# Interface substitutions in a minibinder against a NIPSNAP domain-containing protein

The target is a NIPSNAP domain-containing protein from Chloroflexota.

Target sequence: MLIVRDIFQVKWGQSNATVALFKEIRTMAEAKGGKGFATRILTDASGPFFTVVIESEVANLGEWERTLKERFADPDFAAWFARSAALVETGRREFYNLEG

Starting minibinder sequence: GPSRRARYRAARAALRRVAPRLLQKGLEGVDQGEEIDDDQLEEARRFLHGYVEHVLSPGLIDEDIDDLKDLADDLNDDIAARVRARARARAAQ

Backbone model:
Amino acid sequence: MLIVRDIFQVKWGQSNATVALFKEIRTMAEAKGGKGFATRILTDASGPFFTVVIESEVANLGEWERTLKERFADPDFAAWFARSAALVETGRREFYNLEG
Amino acid sequence: GPSRRARYRAARAALRRVAPRLLQKGLEGVDQGEEIDDDQLEEARRFLHGYVEHVLSPGLIDEDIDDLKDLADDLNDDIAARVRARARARAAQ
Repeated sequence: MLIVRDIFQVKWGQSNATVALFKEIRTMAEAKGGKGFATRILTDASGPFFTVVIESEVANLGEWERTLKERFADPDFAAWFARSAALVETGRREFYNLEG
Repeated sequence: GPSRRARYRAARAALRRVAPRLLQKGLEGVDQGEEIDDDQLEEARRFLHGYVEHVLSPGLIDEDIDDLKDLADDLNDDIAARVRARARARAAQ
């Protein structure tokens, strides 16, 4: 199983708003039968300032790519993405093997 | 013991170093056209309090932690004032 870590630098003072948006979309995804999306939401304790980290769980990269394609085909996810993108300055994605 | 006083002085110095960096980032945001309102300023206030509570507090007594929170309040007031002043100056251009 893979852990997907999305690491965002958000606009100054926009971490709480970003966290709320990810909690909102996590709830919507769960209501549609999705699991493993945004299982942990973290913010920086010591920097870099206004960092939001989103951890998700997927079986493999193929499933990740399929899930992304399905999400962006969904108008509700697309609308949510536009709202969240307005807060994010930069970001990166990392994949980790789950070992314990 | 003597390590507690040294820890307090180091924590106080760390707070005084972090606050100018937080301010600078906010001023840069204003200069780049970011809208910084009262909710965002309140989040920055909570950041410095959280920094005291979760990062600086180990090895300190409650009196030391309260003193650091008072300093954080003063630093936060200065940050809010300077960010607002920069935003007003930019809006006037």

All structures and changes in binding described here are computational predictions, and none has been measured.

## Helix 2 and the target loops

If the binder takes on Q40M, its engagement with the target is predicted to be impaired. In the starting design, Q40 on helix 2 hydrogen-bonds to the backbone of target W12 and lies against target G13 and Q14. Methionine has a similar length but lacks the amide, so it may be a poorer match for this polar loop, although the variant cannot be placed reliably on the target. The starting design remains the baseline.

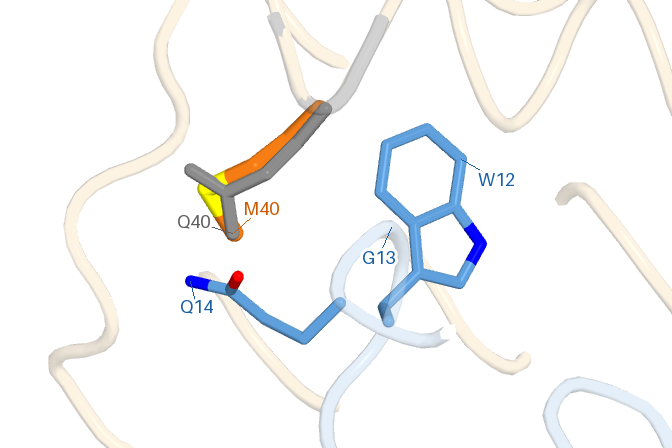
Q40M beside target W12, G13 and Q14, with the old side chain in gray, the new one in orange and target residues in blue. Each close-up shows one of several predicted models, with close polar atoms joined by dashes; a bond that most other predictions lack is treated as absent in the text.

With F47W, the binder is predicted to hold the target far more tightly. F47 on helix 2 rests against target F49, and tryptophan keeps that contact while adding a hydrogen bond to target D44. The gain probably arises because indole offers both an aromatic face and an NH donor, which suits a site where a phenyl ring lies near a carboxylate. This variant becomes the baseline.

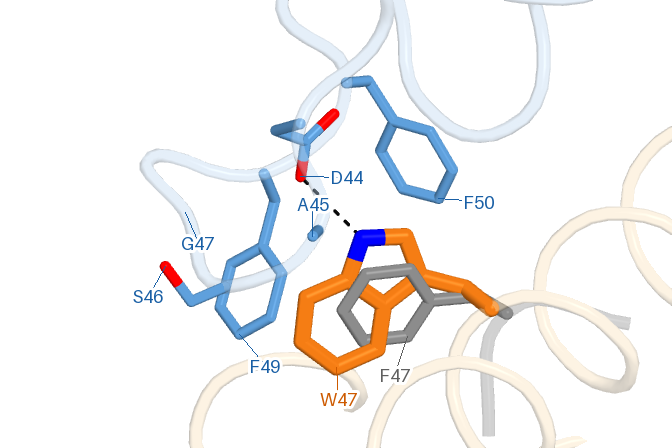
F47W with target D44, A45, S46, G47, F49 and F50.

Predicted engagement of the target by the E43D/R46Q variant intensifies. On helix 2, E43 hydrogen-bonds to the backbone and side chains of target S15 and N16. The shorter D43 gives up the side-chain bonds and a contact with target F50, and bonds to the backbone of target Q14, S15 and N16. Binder R46 only grazes target N16, whereas Q46 hydrogen-bonds to it. This comparison alone cannot apportion the gain, and both substitutions enter the baseline.

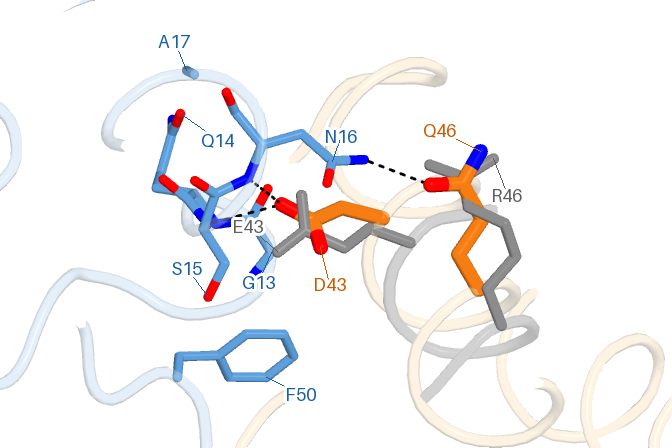
E43D/R46Q with target G13 through A17 and F50.

## Helices 1 and 2 around target W12 to N16

Overall, K25R/Q40H pushes predicted binding sharply downward. On helix 1, R25 keeps the lysine's contact with target W12 and adds packing against target F49 and a salt bridge to target E89. Binder H40 touches target W12, G13 and Q14, but its hydrogen bond goes to Q14 instead of the W12 backbone. The rigid imidazole may fit this loop less well than glutamine, though neither substitution is tested alone. Despite the added contacts, the pair is not retained.

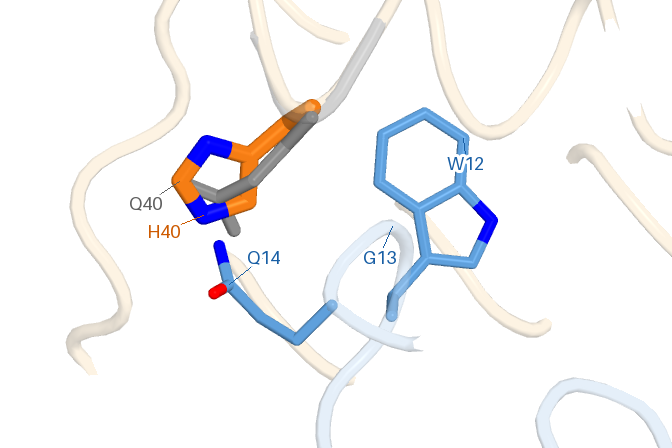
Q40H with target W12, G13 and Q14.

If the binder acquires R21Y/L22F, its engagement is expected to be severely impaired. Both positions lie on helix 1, where R21 leans on target F49 and L22 nestles against target W12, F49 and F50 while making a backbone hydrogen bond to W12. The variant has no dependable bound model. The aromatic rings may crowd a closely fitted surface, but their effects cannot be separated, and the baseline stands.

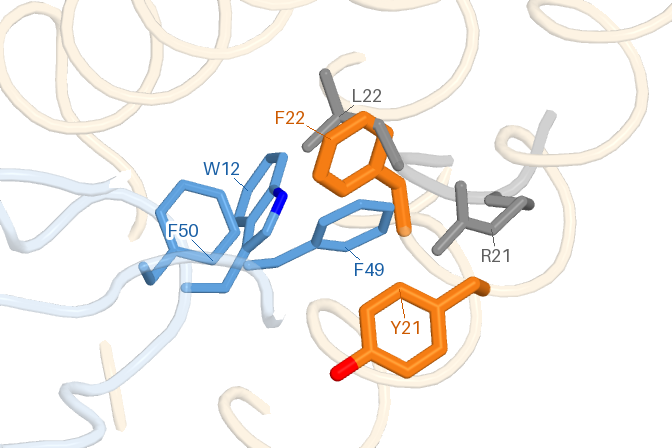
R21Y/L22F with target W12, F49 and F50.

With D43L, the binder is predicted to hold the target far more loosely. The carboxylate of binder D43 meets the backbone of target Q14, S15 and N16, where a loop turns into a helix. The first turn of a helix exposes NH groups that favor an acceptor, and leucine would presumably cover them without satisfying them. The resulting complex is too uncertain to confirm this, and D43 is kept.

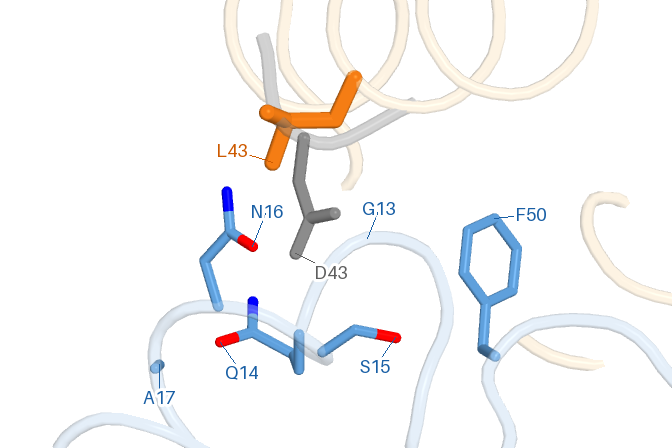
D43L with target G13 through A17 and F50.

## Helix 2, the preceding loop and the flanking helices

Modelled engagement by the V55I variant persists essentially unchanged. V55, far along helix 2, touches target A45, and isoleucine extends the contact to target S46. Elsewhere, binder Q40 loses its hydrogen bond to the backbone of target W12. The changes may offset each other or may both be minor, so that bond does not appear indispensable in itself. The baseline keeps V55.

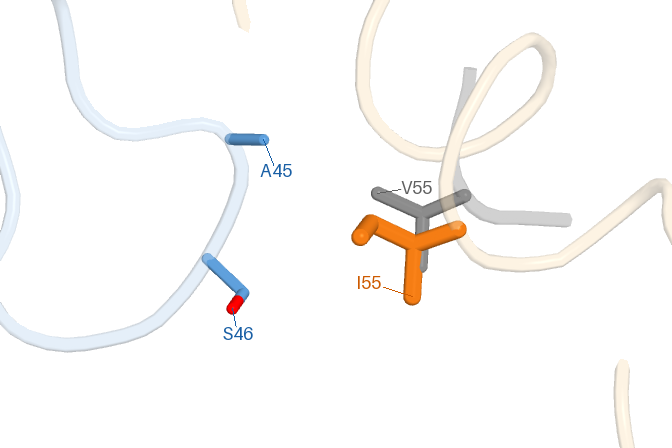
V55I with target A45 and S46.

Taken together, I36N/Q46M drives computed binding steeply downward. In the baseline, I36 in the loop before helix 2 lies against target W12, and binder Q46 hydrogen-bonds to target N16. The variant puts a polar amide at a hydrophobic contact and removes an amide from a polar one. Either mismatch could explain the loss, but no trustworthy arrangement of the complex emerges. Neither substitution is carried forward.

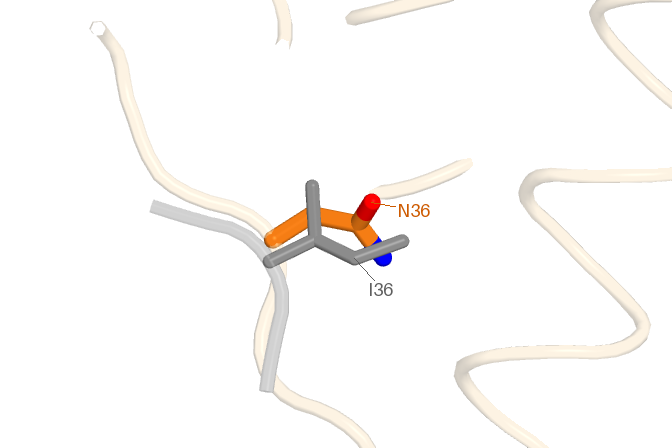
I36N, with the old binder superimposed on the new pose and no target residue near enough to be drawn.

If I79P is introduced, engagement is predicted to be greatly impaired. I79 contributes from helix 3 to the hydrophobic surface around target W12. Proline lacks a backbone NH and tends to disrupt helices, so it probably disturbs helix 3 as well as removing the isoleucine contact. The binder's position on the target becomes uncertain, and I79 stays.

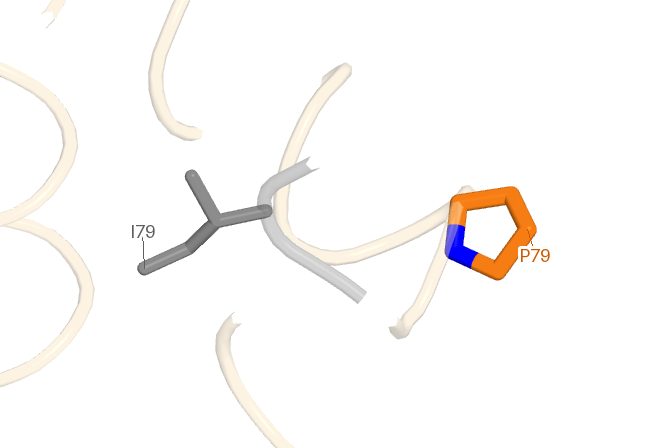
I79P, shown without neighboring target residues and with the old binder laid over the new pose.

With V18I/D43T, the binder is expected to bind much more loosely. V18 on helix 1 contacts target F49, while binder D43 bonds to the backbone of target Q14 through N16. Isoleucine adds bulk, and threonine has neither the charge nor the reach of aspartate. The earlier D43L result makes position 43 a plausible cause, but the new contacts are unreliable and V18I is not tested alone. The baseline is unchanged.

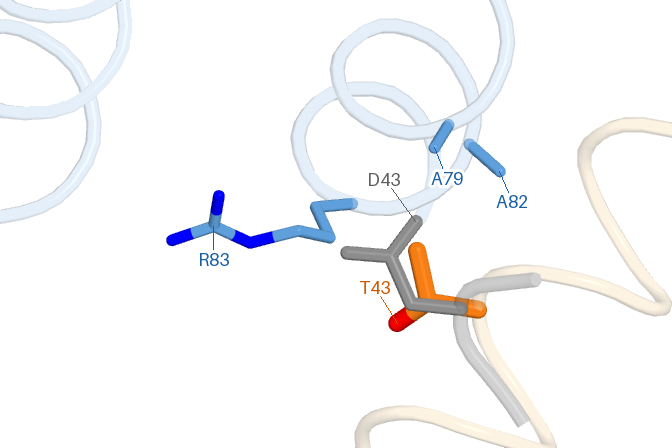
D43T with target A79, A82 and R83, the old binder superimposed on the new pose.

Predicted engagement by the A44R/Y51F variant wanes markedly. On helix 2, the small A44 sits against target W12, and Y51 lies against target S46. Arginine would bring a long, charged side chain into space occupied by a methyl group, whereas phenylalanine removes only a hydroxyl. Crowding at binder position 44 therefore seems the likelier cause, although there is no credible bound structure to check. Both substitutions are set aside.

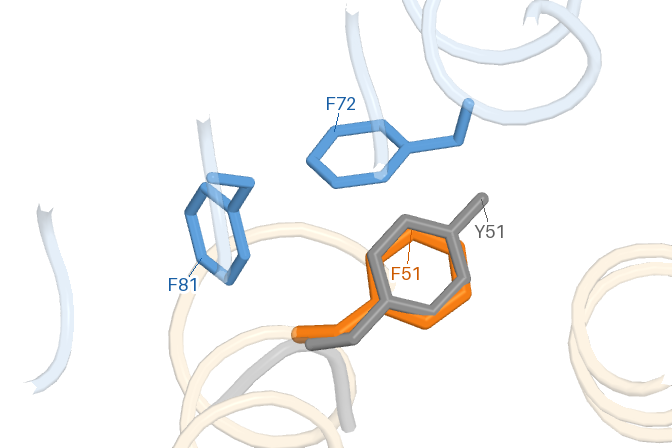
Y51F with target F72 and F81, the old binder overlaid on the new pose.

## The target's aromatic patch and adjacent helix start

In effect, K25W moves predicted binding neither up nor down. Binder K25 contacts target W12, and tryptophan spreads across target W12, F49 and F50. Binder Q40 also gains a contact with target W12, while binder E34 loses its contact with target K11. Position 25 appears to have room for a large ring, but the wider contact brings no net benefit, and K25 remains in the baseline.

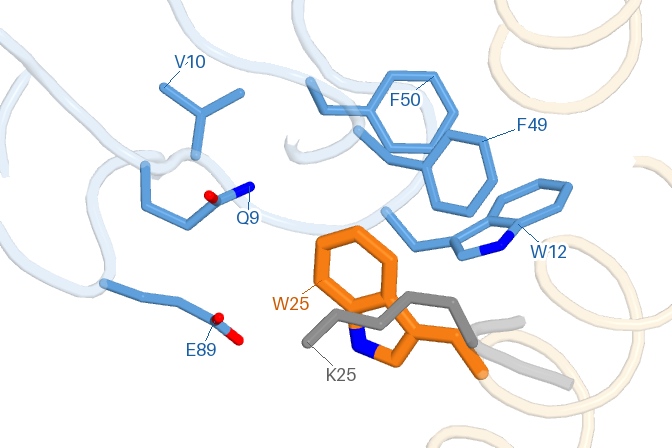
K25W with target Q9, V10, W12, F49, F50 and E89.

If the binder takes on G26L/D43W, its engagement is expected to be strongly impaired. G26 on helix 1 only brushes target W12, and there may be too little room for leucine. At binder position 43, a bulky indole replaces the carboxylate that accepts hydrogen bonds from the target backbone. That change fits the earlier losses at this position, but the variant's placement is doubtful and G26L may also contribute. Neither is adopted.

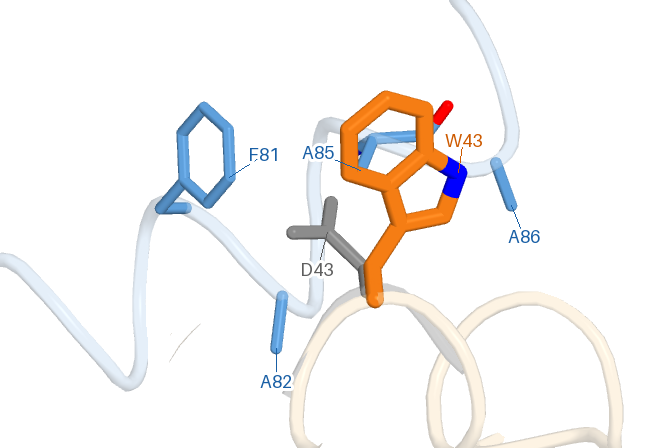
D43W with target F81, A82, A85 and A86, the old binder superimposed on the new pose.

With D43P, the binder is computed to bind far more weakly. The proline side chain cannot reproduce the bonds that aspartate makes to the backbone of target Q14, S15 and N16, and it may also distort binder helix 2, which carries much of the interface. The modelling does not settle on a binding mode, and the baseline retains D43.

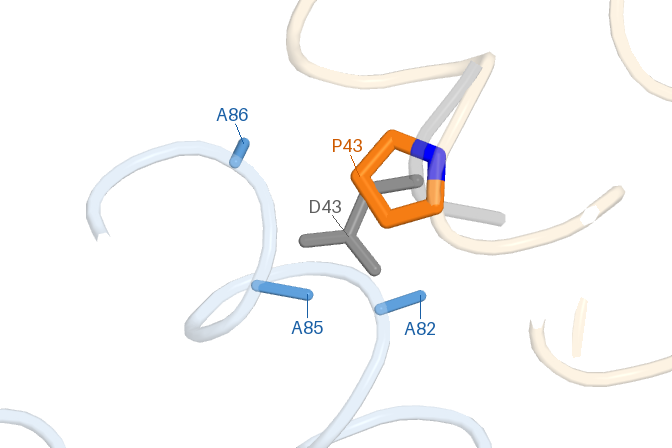
D43P with target A82, A85 and A86, the old binder laid over the new pose.

Predicted engagement by the D43E variant stays about the same. Glutamate keeps the hydrogen bonds to the backbone of target S15 and N16 and loses the one to Q14, while adding a bond to the N16 side chain and packing against target Q14 and F50. A carboxylate of either length thus seems sufficient. Because this reverses E43D at no clear cost, R46Q probably supplies most of the gain seen with E43D/R46Q. The baseline keeps D43.

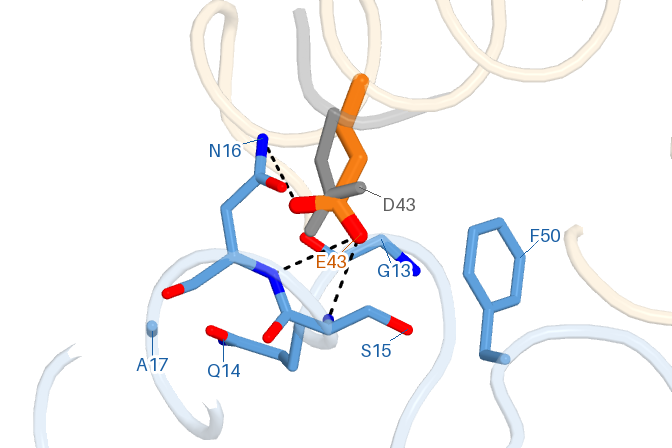
D43E with target G13 through A17 and F50.

In combination, L22F/D43Q pushes expected binding far downward. Phenylalanine enlarges the binder side chain that fits against target W12, F49 and F50, and glutamine removes the charge facing the backbone of target S15 and N16. The variant yields no reliable contacts. L22F also occurs in the unfavorable R21Y/L22F pair, and every other variant with an uncharged residue 43 fares poorly, so either substitution could be responsible. The baseline stands.

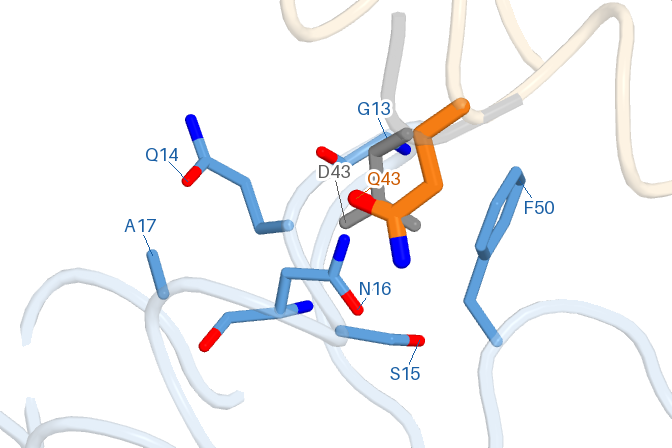
D43Q with target G13 through A17 and F50.

## The binder surface facing target W12 and F49

If the binder acquires R21K/V83I, its engagement is predicted to be enhanced. On helix 1, K21 lies against target F49 as arginine does. On helix 3, V83 scarcely reaches target W12, whereas the longer I83 packs against it. Fuller enclosure of that tryptophan is a plausible explanation, although no variant separates the two substitutions. Both enter the baseline.

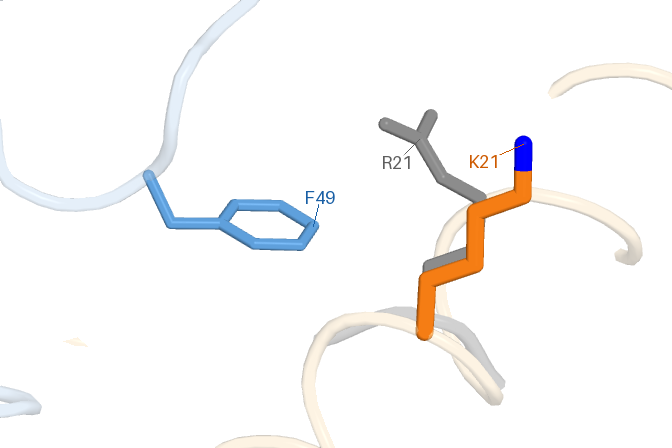
R21K with target F49.

With L22E, the binder is predicted to hold the target far more loosely. Binder L22 supplies a nonpolar surface to target W12, F49 and F50. A carboxylate among these rings would probably shed water without finding a compensating charge, though the complex cannot be modelled with confidence. L22 is retained.

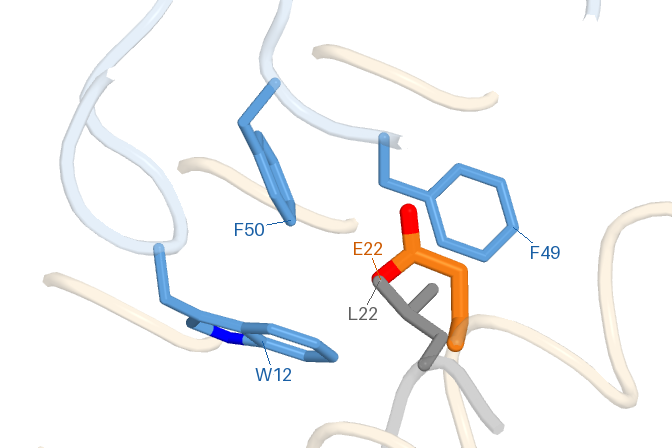
L22E with target W12, F49 and F50.

Computed engagement by the L22D/L41F variant falls steeply. Aspartate brings a shorter charged side chain to the same aromatic patch, while phenylalanine enlarges L41, a helix 2 residue that contacts target W12. The L22E result suggests that the charge could suffice to explain the loss. With the bound geometry unresolved, the effect of L41F remains unknown, and neither substitution is kept.

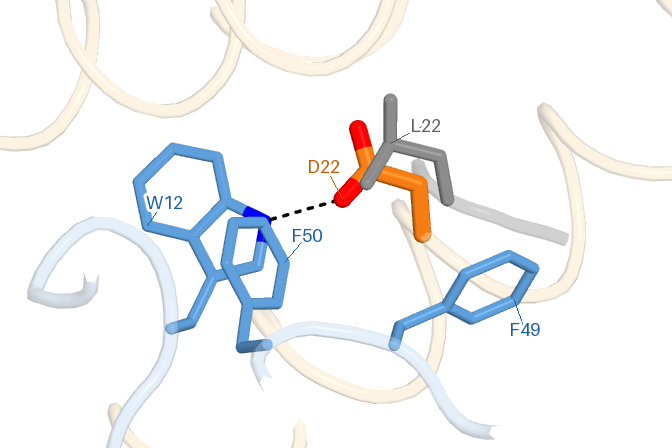
L22D with target W12, F49 and F50.

## The complete interface

The best design overall carries R21K/E43D/R46Q/F47W/V83I. It is predicted to bind far better than the starting design, and its interface is modelled with confidence.

Final sequence: GPSRRARYRAARAALRRVAPKLLQKGLEGVDQGEEIDDDQLEDARQWLHGYVEHVLSPGLIDEDIDDLKDLADDLNDDIAARIRARARARAAQ

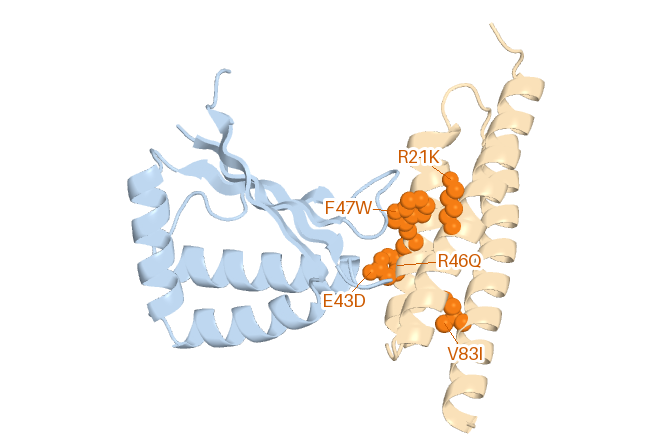
The whole final complex, with the target in pale blue, the binder in pale orange and the side chains that differ from the start as orange spheres.

## What the target favors in a binder

The predictions favor a closely fitted, largely aliphatic surface around target W12, F49 and F50. Binder L22 touches all of these rings, I36, L41, A44, I79 and I83 surround target W12, and binder V18 and K21 lie against target F49. The clearest gain from a single substitution comes from tryptophan at binder position 47, which combines aromatic packing against target F49 with a hydrogen bond to target D44.

Along the polar edge from the target's W12 backbone to N16, the predictions favor hydrogen-bonding side chains. These are glutamine at binder position 40, aspartate or glutamate at position 43 facing the start of the target helix, and glutamine at position 46 beside target N16.

The predictions argue against removing the carboxylate at binder position 43, placing an acidic residue at position 22, and putting proline in the contacting helices. Bulkier residues at positions 22 and 44 and a polar residue at position 36 also look unfavorable, although that evidence comes only from paired substitutions. Tryptophan at position 25 and isoleucine at position 55 are tolerated, but their extra contacts do not improve predicted binding.